# Tuning an antibody against a ubiquitin-like domain

The target is a ubiquitin-like domain-containing protein from Clupeocephala.

Target sequence: GGATSFCPINGHTIHLDNDLKTVSAYGLSSGTSVSLLILSRPVPFQVFIKNEKGQTETYDVTEDETVDSLQRKIFNKQRTPGDQQRLIYSGRQLESKKKLKDYDITSGSTIYMTLCLRGG

Starting antibody Fv, numbered sequentially along each chain: VH: QVQLVQSGAEVKKPGSSVKVSCKASGGSFSNAYYHWVRQAPGQGLEWMGEINPLVGTTDYNQRFKGRVTITADESTSTAYMELSSLRSEDTAVYYCARNEWIGPTPIIAIWGQGTLVTVSS VL: DIVMTQTPLSLSVTPGQPASISCRSSQSLEDSDGYQSLHWYLQKPGQSPQLLIYEASNRASGVPDRFSGSGSGTDFTLKISRVEAEDVGVYYCMQDSSDSTTFGQGTKLEIK

Folding the sequences together gives this model.
């Protein structure tokens, strides 16, 4: 006999830690159960960054990723400085040190970016 | 370059409140994070909280248990920190600070001159 | 809160000699992309703090190359290859990896 274990993380997602390889078990027909330790790791998903001109770029992110990390990805791809990256999702401007999951950003979410030349 | 100029020194009695101002000039006010950091005599730096004036959100160091309020007024390019229910141990120099953007990342880099607040009976 | 611990708290150095300051955090300061949310500040006597090193190892504009930073995760080091008289002051590490910001206790550098 075996049991499935879960490692709750942050209360919003049930996932199992680490990308452990699936354990192959040879259960006998006499009721031997295969216990699978289902381990999950943050799985990248795609979000869309849409600028004021309607152009859309795709970025791979994880839910544990900070807004700051996404902004660094945008900078690496488009060279848009952080003081010009205003990211808006569901009417809220995203704050650098918050996580994407704090804004309920999921696979396929469209995040709007405005370009603003605000000195400094 | 952005400069931060703070209001002058204050002497306060225990139990009263103080509000320190921090005026930004030489750049955009609202697209930055403004922080308040204090330093008691002979002691280290203690972060009190921050405001993003563009969004209006604040985050506070819980050690102050709701005694600190940080606000911003875009029309005057001024951030404020108010500390209530003052105690003698609140005697300190109070700094405002602001980020610079290094690439996409906001890093605290620009500091005001500091404001001495003395709390004595 | 993330606790930042600096050692030593005081350092007395002969001019021209190296200095080394350690900063340890109670939690990793590394973001998912490898970014290190650890910065160093110098407060010279009578002055406001000034940014010295950002992101663990990058010198701020105008900072001499005798200053260097290194480390990752929970252990960080600031080094001065040859201490000069103008380096006197209190050095602070600071983390900004979450909604809150935390400074170390400070390390006072003096010339002997």
């Amino acid at each position: 006999g075996g049991a499935t274990s879960f490692c709750p993380i942050n209360g919003h997602t049930i996932h199992l830690d680490n990308d452990l390889k699936t354990v192959s078990a040879y259960g006998l027909s006499s009721g031997t159960s295969v216990s699978l330790l289902i381990l999950s790791r943050p799985v990248p998903f795609q979000v869309f960054i849409k600028n004021e001109k309607g152009q859309t770029e795709t970025y791979d992110v994880t839910e544990d990723e900070t807004v700051d990390s996404l902004q660094r990805k945008i900078f690496n791809k488009q060279r848009t400085p952080g003081d010009q990256q205003r990211l808006i999702y569901s009417g809220r401007q995203l704050e650098s040190k918050k996580k994407l999951k704090d804004y309920d950003i999921t696979s396929g979410s469209t995040i709007y970016m405005t370009l603003c030349l605000r000195g400094g | 370059q952005v400069q931060l100029v703070q209001s002058g020194a204050e002497v306060k009695k225990p139990g009263s409140s103080v509000k320190v101002s921090c005026k930004a000039s030489g750049g955009s006010f609202s697209n930055a994070y403004y922080h308040w950091v204090r330093q008691a005599p002979g002691q280290g730096l203690e972060w009190m909280g921050e405001i993003n004036p563009l969004v209006g959100t604040t985050d506070y160091n819980q050690r102050f248990k709701g005694r600190v309020t940080i606000t911003a007024d875009e029309s005057t390019s001024t951030a404020y920190m108010e500390l209530s229910s003052l105690r003698s141990e609140d005697t300190a120099v109070y700094y405002c600070a602001r980020n610079e953007w290094i690439g996409p990342t906001p890093i605290i880099a620009i500091w005001g001159q500091g404001t001495l607040v003395t709390v004595s009976s | 809160d993330i606790v930042m611990t600096q050692t030593p708290l005081s350092l007395s150095v002969t001019p021209g000699q190296p200095a080394s300051i350690s900063c340890r955090s109670s939690q990793s300061l590394e973001d998912s992309d490898g970014y290190q949310s650890l910065h160093w500040y110098l407060q010279k006597p009578g002055q406001s703090p000034q940014l010295l090193i950002y992101e663990a190892s990058n010198r701020a504009s105008g900072v001499p190359d005798r200053f260097s930073g290194s480390g990752s995760g929970t252990d960080f080091t600031l080094k001065i290859s040859r201490v000069e008289a103008e380096d006197v002051g209190v050095y602070y590490c600071m983390q900004d990896s979450s909604d809150s910001t935390t400074f170390g206790q400070g390390t006072k550098l003096e010339i002997k």

All structures and binding effects here come from computation rather than measurement.

## 1. Heavy-chain G103→E

Problem: Which way does affinity move with heavy-chain G103→E, in CDR-H3?

Solution: It is predicted to stay about level. Glutamate rests against target F75, but the glycine's backbone hydrogen bond to target G82 disappears, as does a hydrogen bond from light-chain D31 to target T66. The gain may offset the losses. The starting design remains the baseline.

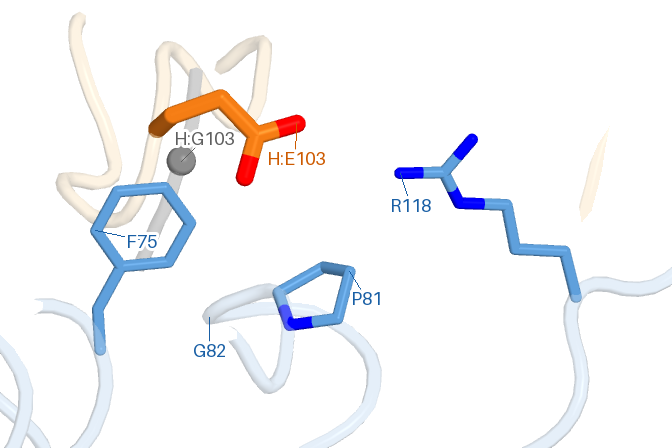
Heavy-chain G103→E near target F75 and G82, with the old residue gray, the new one orange and the target's residues blue. In every panel, a dashed line is a polar contact in that particular model; a bond that most other predictions lack is treated as absent in the text.

## 2. Heavy-chain P104→V / light-chain D33→Q

Problem: If we make heavy-chain P104→V / light-chain D33→Q, do we lose affinity?

Solution: Yes, predicted affinity falls. In the baseline, the CDR-H3 proline nestles against target Q71, R72 and F75 on a helix, while the CDR-L1 aspartate forms a salt bridge with R72. Losing the rigid ring or the charge could hurt, but the candidate cannot be placed reliably, so its contacts are unknown. Neither mutation is kept.

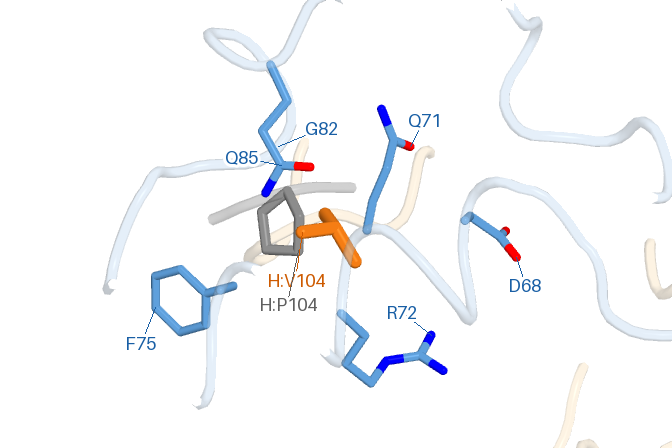
Heavy-chain P104→V beside target Q71, R72 and F75.

## 3. Heavy-chain N31→R / light-chain Y35→F

Problem: Should we worry that heavy-chain N31→R / light-chain Y35→F might harm binding?

Solution: Yes, binding is predicted to worsen. The CDR-H1 asparagine touches target D83 and hydrogen-bonds to its backbone, and the CDR-L1 tyrosine lies against target R72. Arginine may be too long, or the tyrosine hydroxyl may be missed; without a trustworthy structure, we cannot tell. The baseline stands.

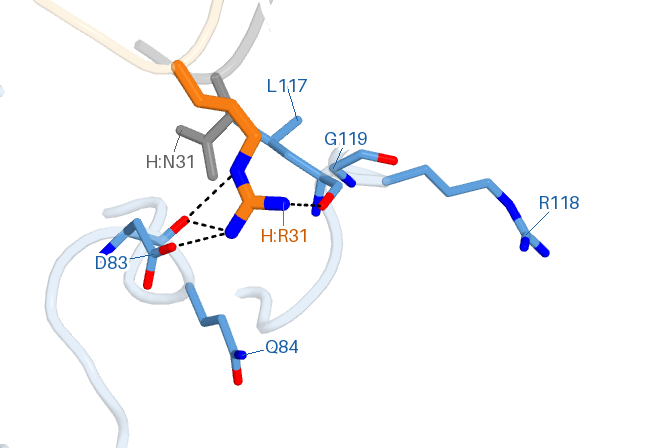
Heavy-chain N31→R near target D83, Q84 and R118.

## 4. Heavy-chain V55→F

Problem: Does heavy-chain V55→F, in CDR-H2, make this a weaker binder?

Solution: No, a far stronger one, by prediction. Valine touches only target Q93, whereas phenylalanine spreads along the loop over Q93, L94 and E95. The antibody also repositions: heavy-chain Y33 settles against target E95 and K97 and hydrogen-bonds to the K97 backbone, while light-chain D31 loses its hydrogen bond to target T66. The broad ring probably helps by burying more of the loop. This candidate becomes the baseline.

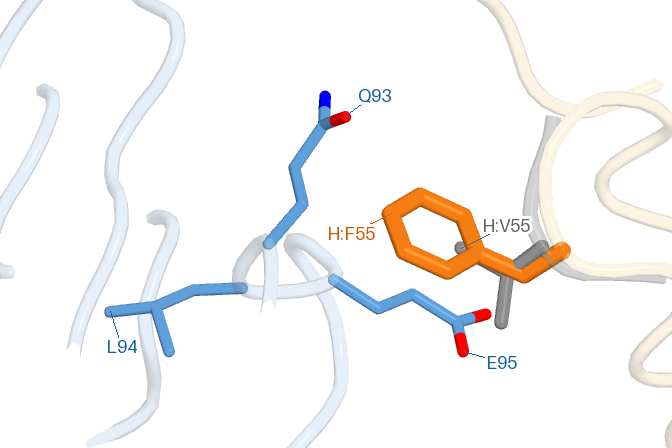
Heavy-chain V55→F with target Q93, L94 and E95, the old binder overlaid on the new pose.

## 5. Heavy-chain S28→T / W101→Y

Problem: Where does affinity go with heavy-chain S28→T / W101→Y?

Solution: Downward, according to the prediction. In CDR-H1, threonine reaches target S5, where serine has no lasting contact. In CDR-H3, tryptophan only grazes target S96, and its replacement lies against target G82 and D83. These added contacts do not explain the decline. Both mutations are dropped.

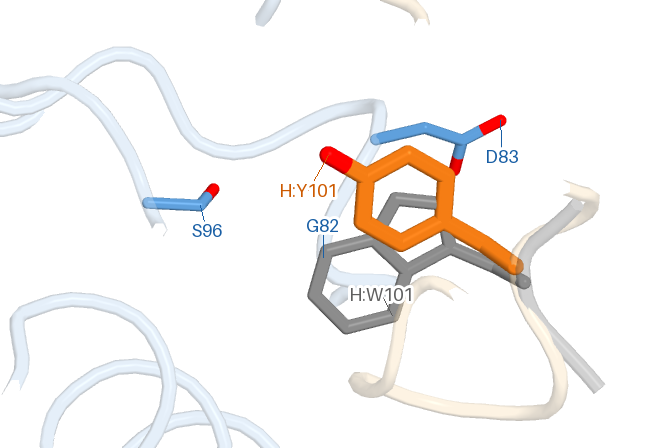
Heavy-chain W101→Y with target G82, D83 and S96, the old binder overlaid on the new pose.

## 6. Heavy-chain E100→R / light-chain E55→D

Problem: Does heavy-chain E100→R / light-chain E55→D cost us affinity?

Solution: No, computed affinity is roughly preserved. Neither position, in CDR-H3 and CDR-L2 respectively, steadily engages the target before or after, which may be why even a charge reversal is tolerated. The baseline is unchanged.

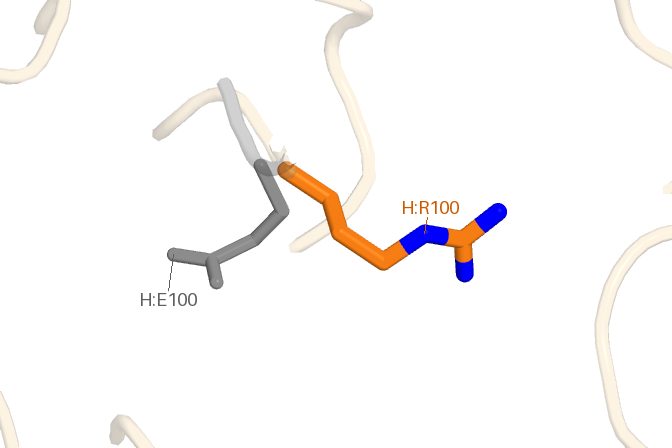
Heavy-chain E100→R, the old binder overlaid on the new pose, with no target residue close enough to draw.

## 7. Heavy-chain S28→L / light-chain Y35→D

Problem: Is there reason to fear that heavy-chain S28→L / light-chain Y35→D wrecks binding?

Solution: Yes, binding is expected to be far worse, and no dependable arrangement emerges. The serine has no stable target partner, but the tyrosine leans on target R72. Aspartate might seem a natural match for arginine, yet it lacks the ring's reach and surface. That is a plausible cause, though the leucine could contribute. We keep neither.

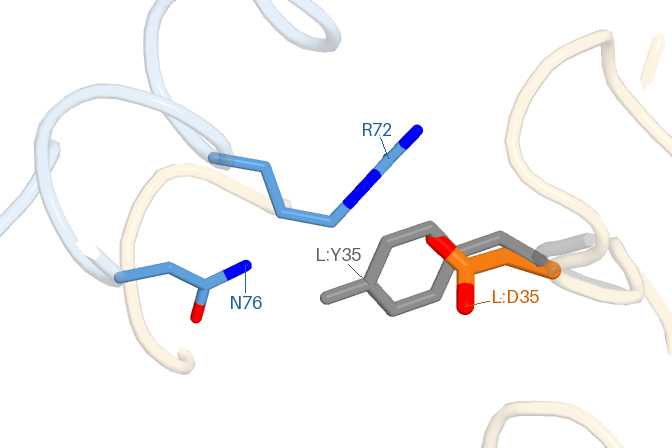
Light-chain Y35→D with target R72 and N76, the candidate overlaid on the baseline pose.

## 8. Heavy-chain W101→H / light-chain D31→E

Problem: Would heavy-chain W101→H / light-chain D31→E leave us with a weaker binder?

Solution: Yes, a weaker one, as modelled. The antibody shifts, and histidine trades tryptophan's faint touch on target S96 for contact with P81 and D83, including a hydrogen bond to D83. In CDR-L1, the aspartate's salt bridge to target R72 gives way to a glutamate near negatively charged target D68. Repulsion may outweigh the new bond, although the mutations are not separated. The baseline holds.

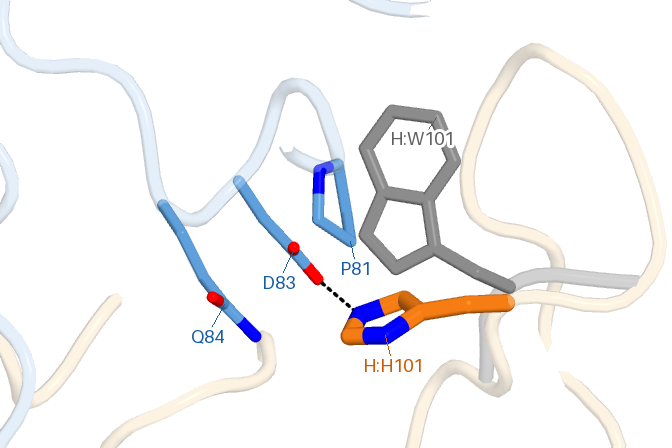
Heavy-chain W101→H with target P81, D83 and Q84, the old binder overlaid on the new pose.

## 9. Heavy-chain W101→N / light-chain E55→D

Problem: In which direction does heavy-chain W101→N / light-chain E55→D push affinity?

Solution: Steeply downward in the prediction, with a complex too uncertain to interpret. The light-chain mutation appears tolerated in candidate 6, so suspicion falls on losing tryptophan. Its slight contact with target S96 cannot explain so much; perhaps its bulk supports the shape of CDR-H3. The pair is discarded.

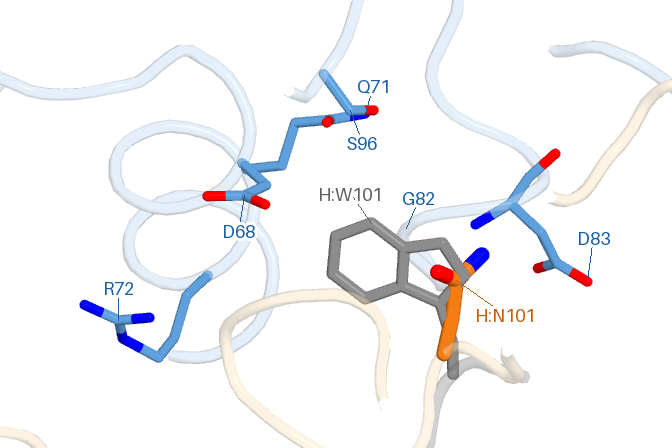
Heavy-chain W101→N with target D68, G82, D83 and S96, the candidate overlaid on the baseline pose.

## 10. Heavy-chain Y33→F / light-chain T101→S

Problem: If we introduce heavy-chain Y33→F / light-chain T101→S, does affinity suffer?

Solution: Yes, predicted affinity drops sharply. The CDR-H1 tyrosine sits against target E95 and K97, hydrogen-bonding to E95 and the K97 backbone, while the CDR-L3 threonine merely brushes K97. Phenylalanine lacks the hydroxyl for such bonds, making it the likelier cause, but it is not tested alone and the new geometry is unresolved. The baseline stays.

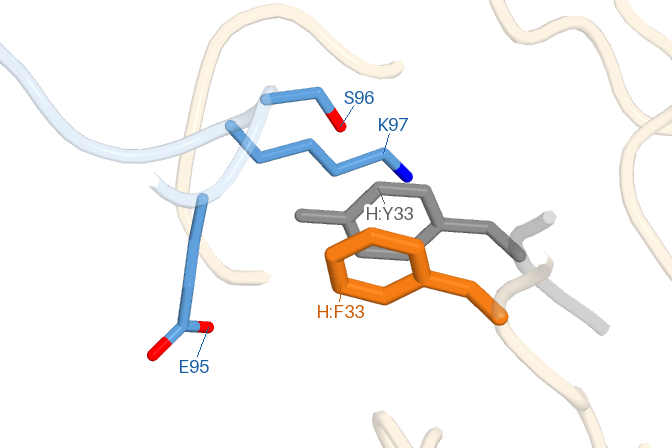
Heavy-chain Y33→F beside target E95, S96 and K97.

## 11. Heavy-chain W101→Y

Problem: Should heavy-chain W101→Y on its own worry us?

Solution: Yes, modelled binding worsens. As in candidate 5, tyrosine meets target G82 and D83 in place of tryptophan's glancing contact with S96. This mutation is therefore enough to cause a decline without heavy-chain S28→T. The contacts offer no clear reason, though the larger double ring may fill the space better. Tryptophan stays.

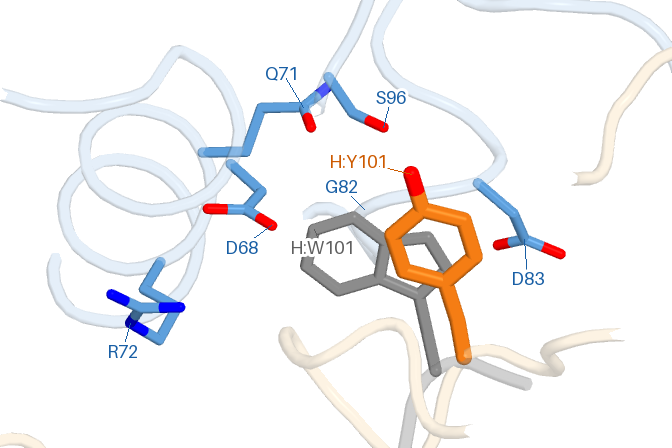
Heavy-chain W101→Y among target D68, Q71, G82, D83 and S96.

## 12. Heavy-chain T105→S / P106→R

Problem: Is the antibody a weaker binder with heavy-chain T105→S / P106→R, in CDR-H3?

Solution: No, it is predicted to be much stronger. Serine, like threonine, just skims target R72. Proline hardly reaches target D68, whereas arginine forms a salt bridge with it and lies along target K97. The binding orientation shifts, and light-chain E55 gains a salt bridge to target R72. The new charge pairs plausibly drive the gain, but credit belongs to the mutations jointly. Both enter the baseline.

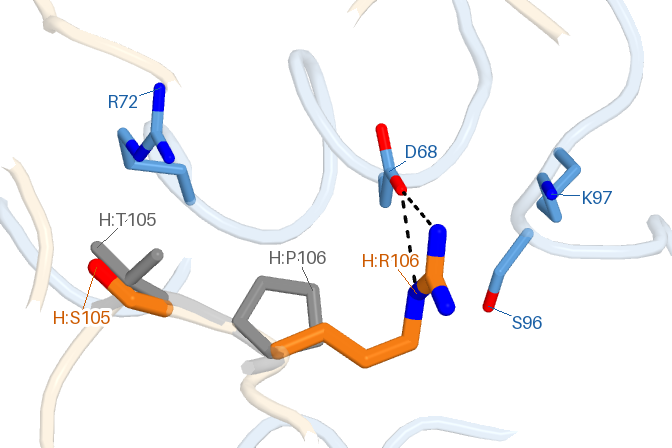
Heavy-chain T105→S / P106→R with target D68, R72, S96 and K97.

## 13. Light-chain S97→N

Problem: Which way does light-chain S97→N, in CDR-L3, move affinity?

Solution: Essentially nowhere; predicted affinity stays put. Neither small polar side chain makes a persistent target contact, so there is probably little to gain or lose. The mutation is not carried forward.

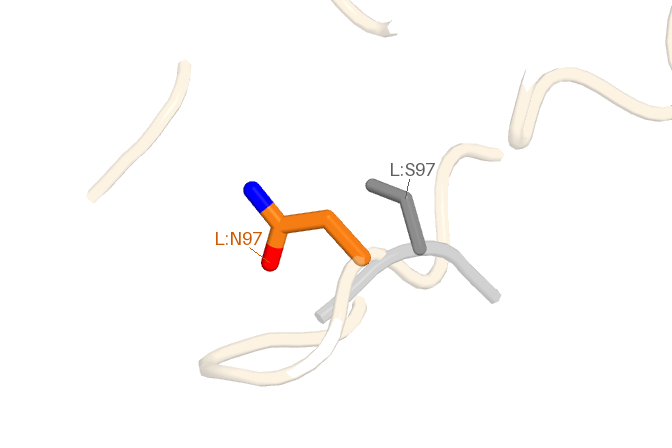
Light-chain S97→N, with no target residue near enough to show.

## 14. Heavy-chain W101→R / light-chain E55→R

Problem: Do we give up affinity with heavy-chain W101→R / light-chain E55→R?

Solution: Yes, computed affinity falls a long way. In the current baseline, tryptophan fits against target D68, Q71, G82 and D83, and the glutamate pairs with target R72. The mutations remove that aromatic surface and could set a positive charge against R72. Either might hurt, but there is no credible complex to inspect. We retain the baseline.

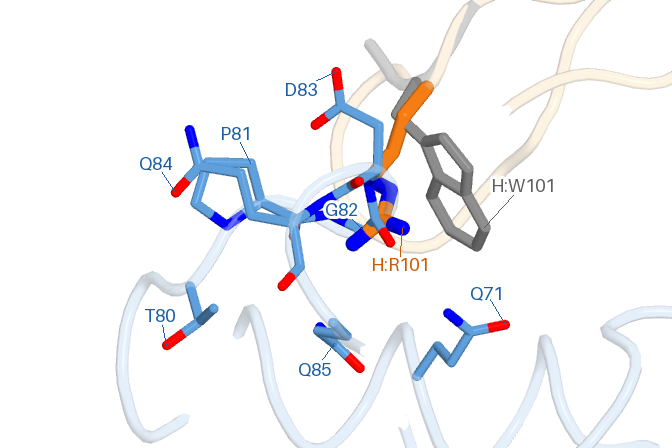
Heavy-chain W101→R with target Q71, G82 and D83, the candidate overlaid on the baseline pose.

## 15. Heavy-chain G27→H / I108→V

Problem: Need we worry about binding with heavy-chain G27→H / I108→V?

Solution: No, binding is expected to improve. In CDR-H1, glycine scarcely meets target G119, whereas histidine rests against target R118. Position 108, in CDR-H3, has no regular target contact with either side chain. The ring's added surface is the visible explanation, though an indirect effect of valine remains possible. Both join the baseline.

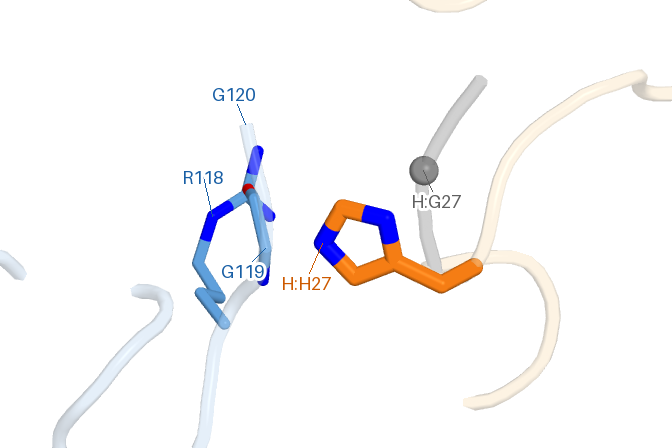
Heavy-chain G27→H beside target R118, G119 and G120.

## What this target wants from a binder

Candidate 15 is the best design overall, predicted to bind far better than the start. It carries heavy-chain G27→H / V55→F / T105→S / P106→R / I108→V and an unchanged light chain, and its interface is modelled with confidence.

Final sequence: VH: QVQLVQSGAEVKKPGSSVKVSCKASGHSFSNAYYHWVRQAPGQGLEWMGEINPLFGTTDYNQRFKGRVTITADESTSTAYMELSSLRSEDTAVYYCARNEWIGPSRIVAIWGQGTLVTVSS VL: DIVMTQTPLSLSVTPGQPASISCRSSQSLEDSDGYQSLHWYLQKPGQSPQLLIYEASNRASGVPDRFSGSGSGTDFTLKISRVEAEDVGVYYCMQDSSDSTTFGQGTKLEIK

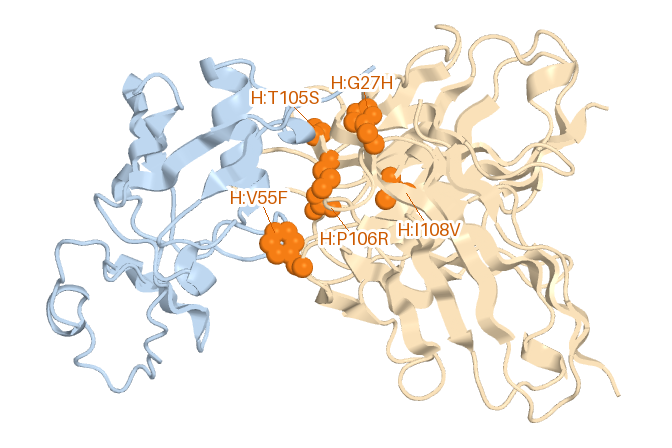
The final complex, with the target pale blue, the binder pale orange and side chains that differ from the start as orange spheres.

Along the target's Q93–K97 loop, the predictions favor aromatic surface backed by polar partners. Heavy-chain F55 covers the loop, the hydroxyls of heavy-chain Y33 and T57 hydrogen-bond to target E95, and heavy-chain E50 pairs with target K97.

Around the target's helices, they favor complementary charges: heavy-chain R106 for target D68 and light-chain E55 for target R72. Heavy-chain P104 and light-chain Y35 also lay rings against R72, heavy-chain S105 hydrogen-bonds to it, and that tyrosine hydrogen-bonds to target N76. Tryptophan is preferred at heavy-chain 101, where every candidate replacing it fares worse, even when its contacts look sparse. Near the target's C-terminus, heavy-chain H27 may add useful surface against R118.

The predictions caution against shrinking these rings, removing bonded hydroxyls or bringing like charges together, though most of that evidence comes from paired mutations. One such charge mismatch remains, between light-chain D33 and target E65. Candidates that alter only positions out of contact with the target leave predicted affinity about where it is.